# Side-chain preferences of a minibinder against 2-C-methyl-D-erythritol 2,4-cyclodiphosphate synthase

Binding across a β-sheet poses a chemical problem: a partner must displace water from a broad surface without stranding the polar groups in and around it. The site considered here, on bacterial 2-C-methyl-D-erythritol 2,4-cyclodiphosphate synthase, consists of strands bordered by loops and helical segments. Its prospective partner is an 82-residue minibinder.

Target sequence: MRIGLGFDVHNTKPGRPLVIGGVVVPCEFGLDGDSDADVLCHSIIDAVLGALNLGDIGSHFGVGTPDVMGAESLSLLARLTPLIEENRMALSNLDCTIIAQYPRLSDKREQMRENISKVLQTPQNRISLKFTTPKGLGPLGNKEGIACLSAILLEEKYNG

Starting binder sequence: HDDDDDDDEEEEEDEEDTPPEVLAGLAEELQEAGEEIQEAAESGDMGELYRAFRRFERALVRLLNAMSRRQFMRLIRAQRRR

The two are predicted to dock like this:
């Protein structure tokens, strides 16, 4: 049994689309970054890599490389599914918390969960997405960023 | 070197950085919460793992909320360079 934690934070940027869990959320701003800046997918990527002891998103997908520029973060996450299987592991549980003052994201939870379930090839009931606010406090509470924390539990495949 | 502080940061910003000892105290709380996650994972108790993750989340939010805007932007830049 192996645990991984991933954390990602991006500052807000007016005029960019807001993409969370592969869903474009209607909003006056998005998140700044080289990719689509999908903070949920990035935190999951780091959680998976941490659980497998394979480093982090930067070491695998390097900022500013041609393979990452403009890439959808779901497609980056999808590349990790073979790595989980190659290491004879299966996803047991994924628990994610998105920390955002605005916009309301809970209306998109099921679509985000479905997207992640599809690329990880994991039943939706093993994926928990939670949303919390910073309650108006600090930079996140002032709408200057959105963060996500993800925990993944991988279990060994018995027949592998 | 606290007695050799040049105070070159006194008025250039909208807000001052949070004192390092305050951030260090919050980071210590986060580390303790992280140890609880590891203990819960080793036990195999998913209920305890969920509760430990919630405590870690709250500690992380407290640390992030304590940062000045300048410290927050430095965190973001450091993360992007990895």

All structures, and all judgments of whether a mutation strengthens, weakens or preserves binding, are computed rather than measured. Each mutant is made from and compared with the current lead, the best design up to that point.

## Helix 3 and the C-terminal tail

The first mutation, I76V, removes a methylene from a side chain in binder helix 3. The starting design has no reliable placement on the target, so the contacts of I76 are unknown. The predicted call is better, and the mutant becomes the current lead. V76 rests against target V9 and N11. The smaller branched side chain may let the helix settle against these strand residues.

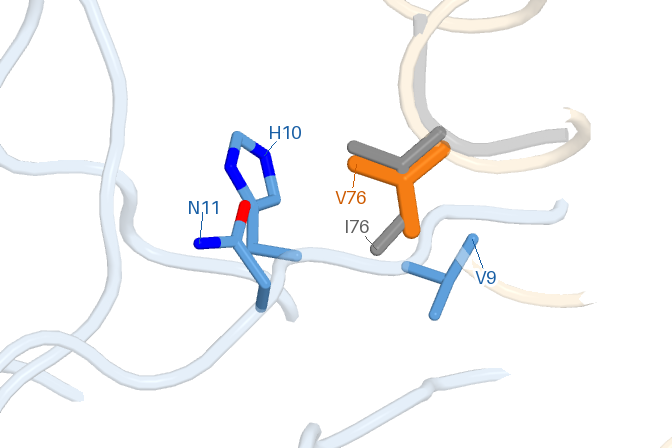
I76V, with the old side chain in gray, the new one in orange, and target V9, H10 and N11 in blue. Here and below, any dashes link polar atoms that lie close in one sampled model; a bond that most other predictions lack is treated as absent in the text.

F72L replaces a helix 3 ring that sits among target V9, N11, P139, L140, E144 and G145. Next to the current lead, this mutant is predicted to bind far worse. It has no dependable pose, perhaps because leucine cannot fill the space between the strands and target P139 and L140.

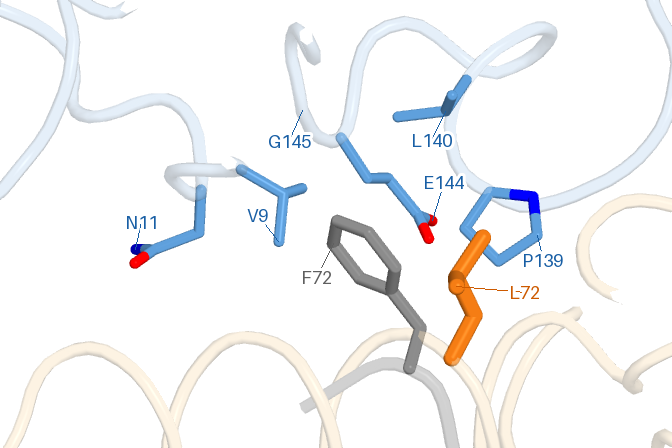
F72L overlaid on the earlier design's pose, with target V9, N11, P139 and L140.

F72K puts a flexible, charged chain in place of the same ring. Modelled with the target, the mutant is seemingly a far weaker binder. Its placement is uncertain; although target E144 is nearby, burying a charge among apolar neighbours is probably costly.

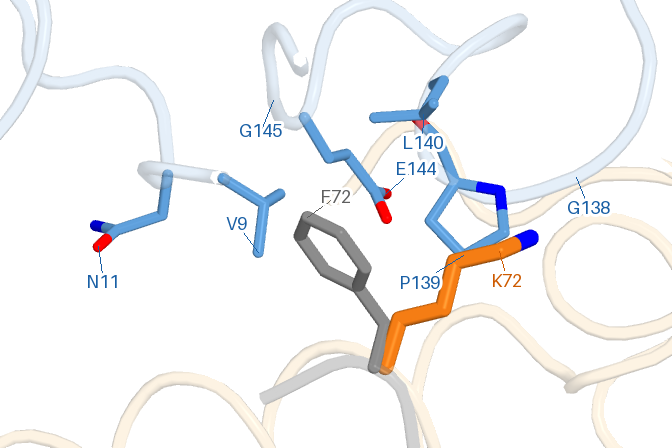
F72K overlaid on the earlier design's pose, with target V9, P139, L140 and E144.

R82K alters the binder's terminal residue, which forms a salt bridge with target D46. The computed call is no appreciable difference, and the lead keeps arginine. Lysine loses the bridge and only grazes target G58 and V63, suggesting that this ion pair contributes little.

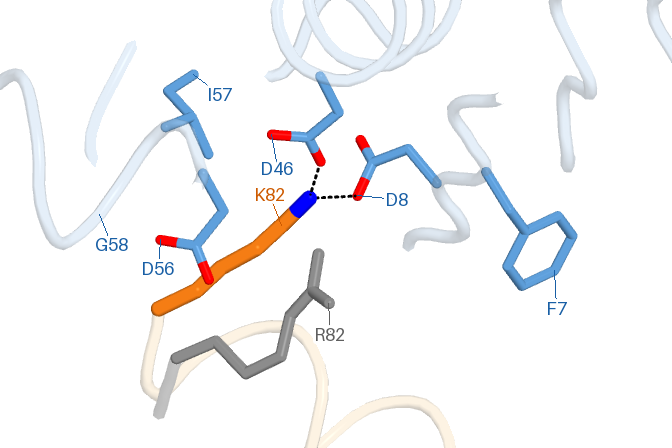
R82K with target D46, D56 and G58.

F72M offers a pliable, apolar chain to the ring's pocket between target V9 and L140. Relative to the current lead, predicted binding is far worse. No clear binding mode emerges, which suggests that hydrophobicity cannot substitute for a flat, rigid ring.

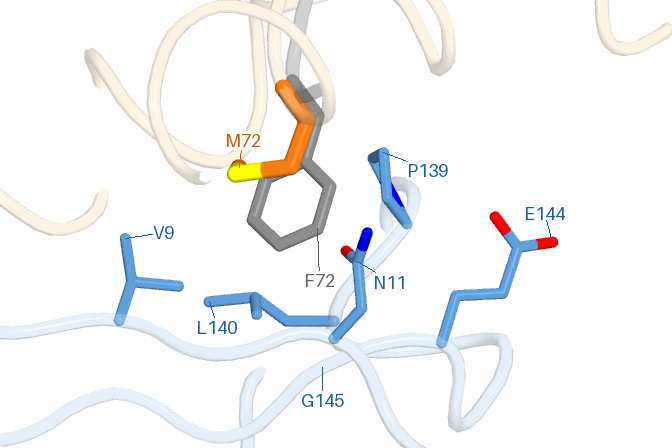
F72M with target V9, N11, P139 and L140.

R69Y replaces a helix 3 arginine that lies against target E144 and forms a salt bridge with it. In the model, this mutant appears to be a weaker binder. It cannot be placed with confidence, and the loss of charge pairing is a plausible cause.

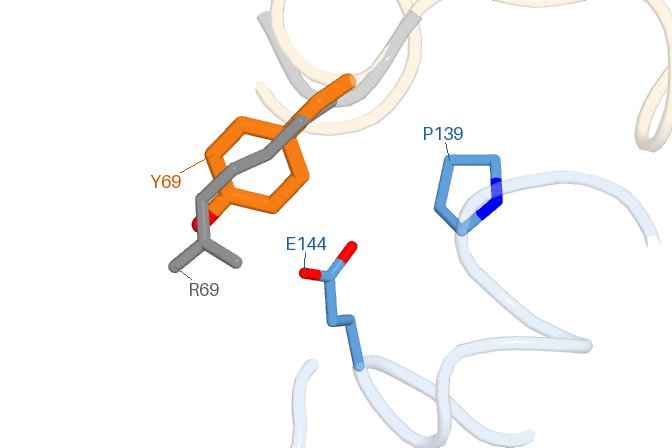
R69Y with target P139 and E144.

F72N substitutes a small amide for the ring that spans target V9, P139 and L140. The predicted call is far worse. The pose is unresolved; asparagine presumably supplies too little volume and too much polarity.

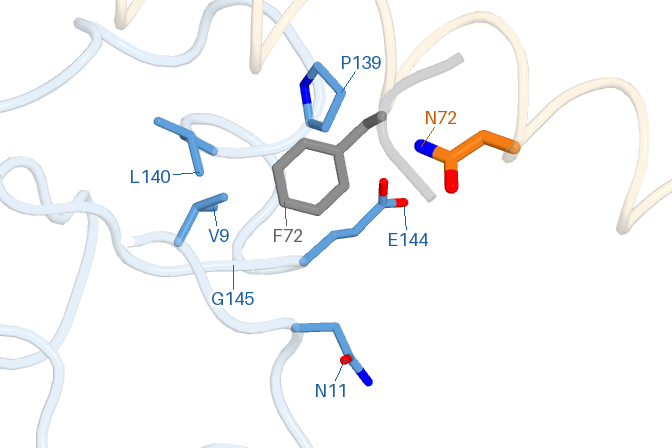
F72N overlaid on the earlier design's pose, with target V9, N11, P139 and L140.

## Helices 2 and 3 across the sheet

V61Y enlarges a helix 2 residue that touches target I99. Against the current lead, the mutant is expected to bind far worse. It lacks a trustworthy pose, possibly because a bulky ring holds the helix away from the sheet.

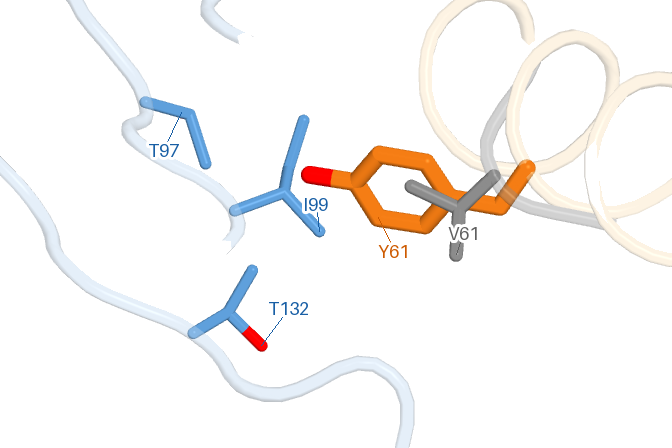
V61Y with target T97, I99 and T132.

F72Y adds a hydroxyl to the ring lodged between target V9, P139 and G145. The modelled mutant is seemingly a far weaker binder. Its orientation is undefined. Since the ring is retained, the likely difficulty is a hydroxyl with no room or no hydrogen-bond partner.

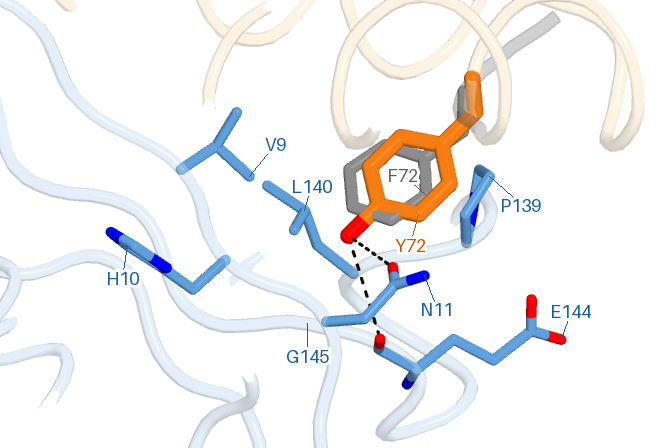
F72Y with target V9, H10, N11, P139 and G145.

L75I moves the branch point of a helix 3 side chain that contacts target V9. The computed call is worse. There is no reliable pose to explain this, although branching beside the backbone may spoil the fit and is generally less favorable in a helix.

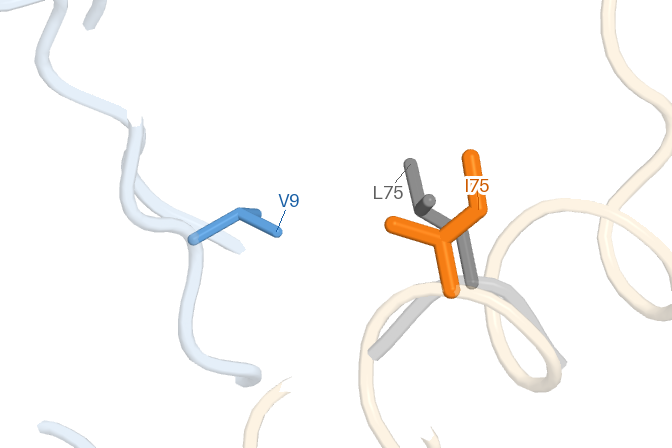
L75I with target V9.

E57V removes a helix 2 glutamate that hydrogen-bonds to target T97 and lies against both T97 and L149. Next to the current lead, the mutant is predicted to bind worse. Its contacts cannot be assigned, but valine's shorter reach and lack of a polar tip may both matter.

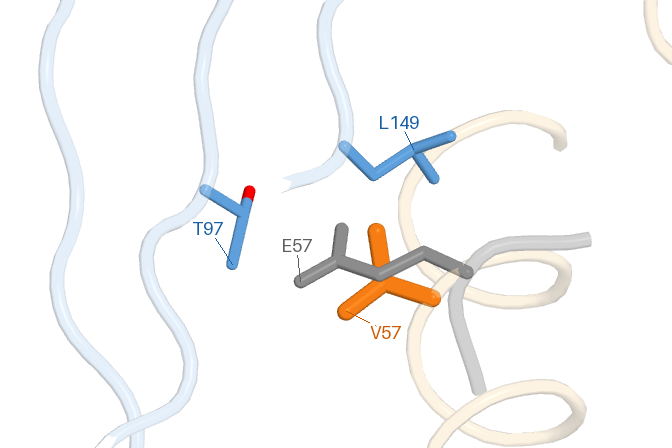
E57V with target T97 and L149.

## Helix 3 along target F7 to N11

Q79I replaces a glutamine that hydrogen-bonds to target D8 and to the backbone of target F7. Modelled in the complex, the mutant is seemingly a far stronger binder, and Q79I joins I76V in the current lead. I79 presses against target F7, while binder R80 gains hydrogen bonds to target N11 and the backbone of target D32. The glutamine's bonds may barely have repaid its desolvation, whereas isoleucine buries apolar surface and perhaps helps position its neighbour.

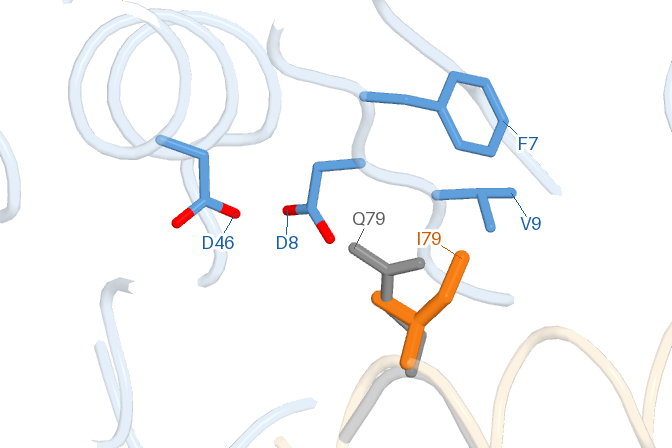
Q79I with target F7, D8, V9 and D46.

F72L recurs in this new background, where the ring contacts target V9, P139, L140, E144 and G145. The predicted call is far worse. Once more no firm pose is found, so the gain from Q79I apparently cannot compensate for losing the ring.

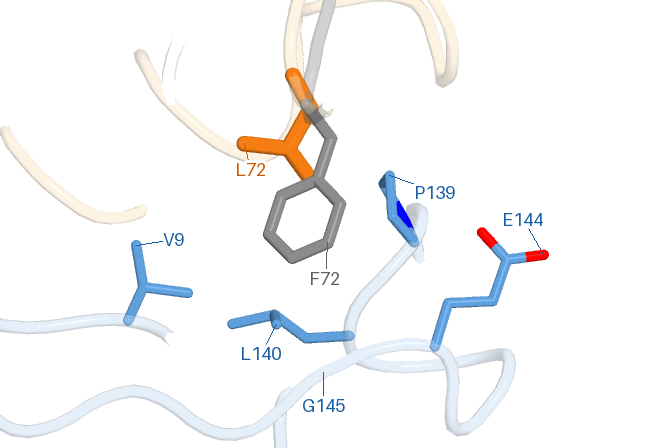
F72L overlaid on the earlier design's pose, with target V9, P139, L140, E144 and G145.

V76T exchanges a methyl for a hydroxyl on a residue that now leans on target V9. Compared with the current lead, the mutant is expected to bind far worse. Threonine still touches target V9 and also reaches H10, so the contacts alone do not explain the drop. Partial burial of an unpaired hydroxyl might.

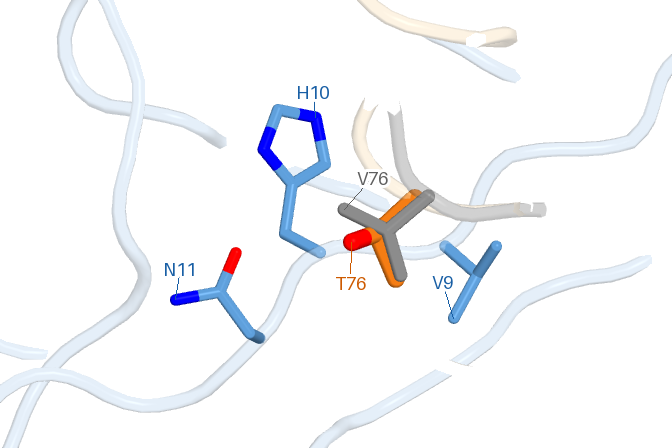
V76T with target V9, H10 and N11.

L75A truncates the leucine that meets target V9. In the modelled complex, the mutant looks a far weaker binder. Alanine makes no persistent target contact, and although binder V76 gains contact with target H10, binder R80 loses its hydrogen bond to the target D32 backbone. Leucine probably both covers V9 and helps seat the helix.

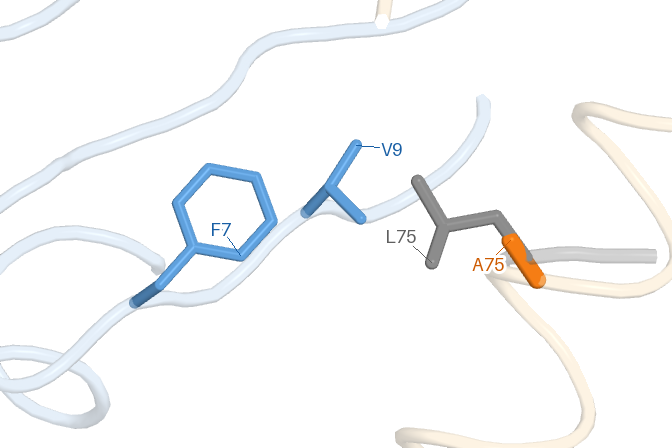
L75A with target F7 and V9.

## Helix 2 and the target loop from P134 to G138

N65Q lengthens by one methylene a helix 2 amide that touches target L137. The computed call is better, and the mutation is carried forward. Q65 contacts target P134 and L137 and hydrogen-bonds to the P134 backbone, while its own backbone bonds to that of target G138. The extra reach probably brings the amide within bonding distance of the loop.

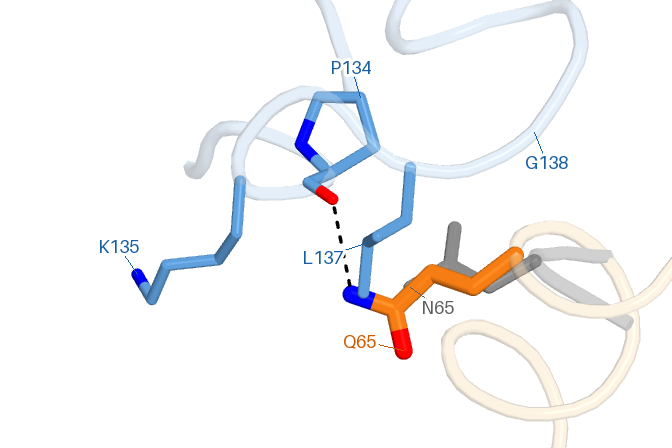
N65Q with target P134, K135, L137 and G138.

## The interface as a whole

The best design overall carries N65Q, I76V and Q79I. It is predicted to bind far better than the starting design, through a confidently modelled interface.

Final binder sequence: HDDDDDDDEEEEEDEEDTPPEVLAGLAEELQEAGEEIQEAAESGDMGELYRAFRRFERALVRLLQAMSRRQFMRLVRAIRRR

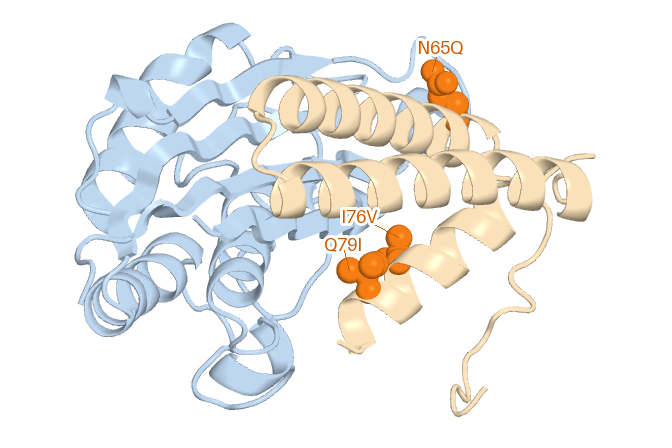
The whole final complex, with the target in pale blue, the binder in pale orange, and side chains that differ from the start as orange spheres.

The predictions favor two helices that lay closely fitted apolar side chains across the sheet. On binder helix 3, position 72 calls for phenylalanine, reaching from target V9 and N11 to P139 and L140; leucine, methionine, lysine, asparagine and tyrosine all fare far worse. Over target V9, the models prefer binder L75 to isoleucine or alanine, and V76 to isoleucine or threonine. Against target F7, they strongly prefer binder I79 to a hydrogen-bonding glutamine. On helix 2, compact V61 suits target I99. Binder L49, F53, F56, L60 and L64 extend the packing over target I3, L5, F7, L140, L149 and A151, although no mutant tests them.

Around this core, the predictions favor long polar side chains that reach a specific partner: binder E57 for target T97 and K130, Q65 for the target P134 backbone, and R69 for target E144. Binder R80, itself untested, engages target N11 and D32, while position 82 accepts arginine or lysine. The changes to avoid, by these predictions, are altering the ring at 72, adding a bulky ring at 61, shortening or rebranching 75, making 76 polar, and trading the charged groups at 57 and 69 for hydrophobic ones.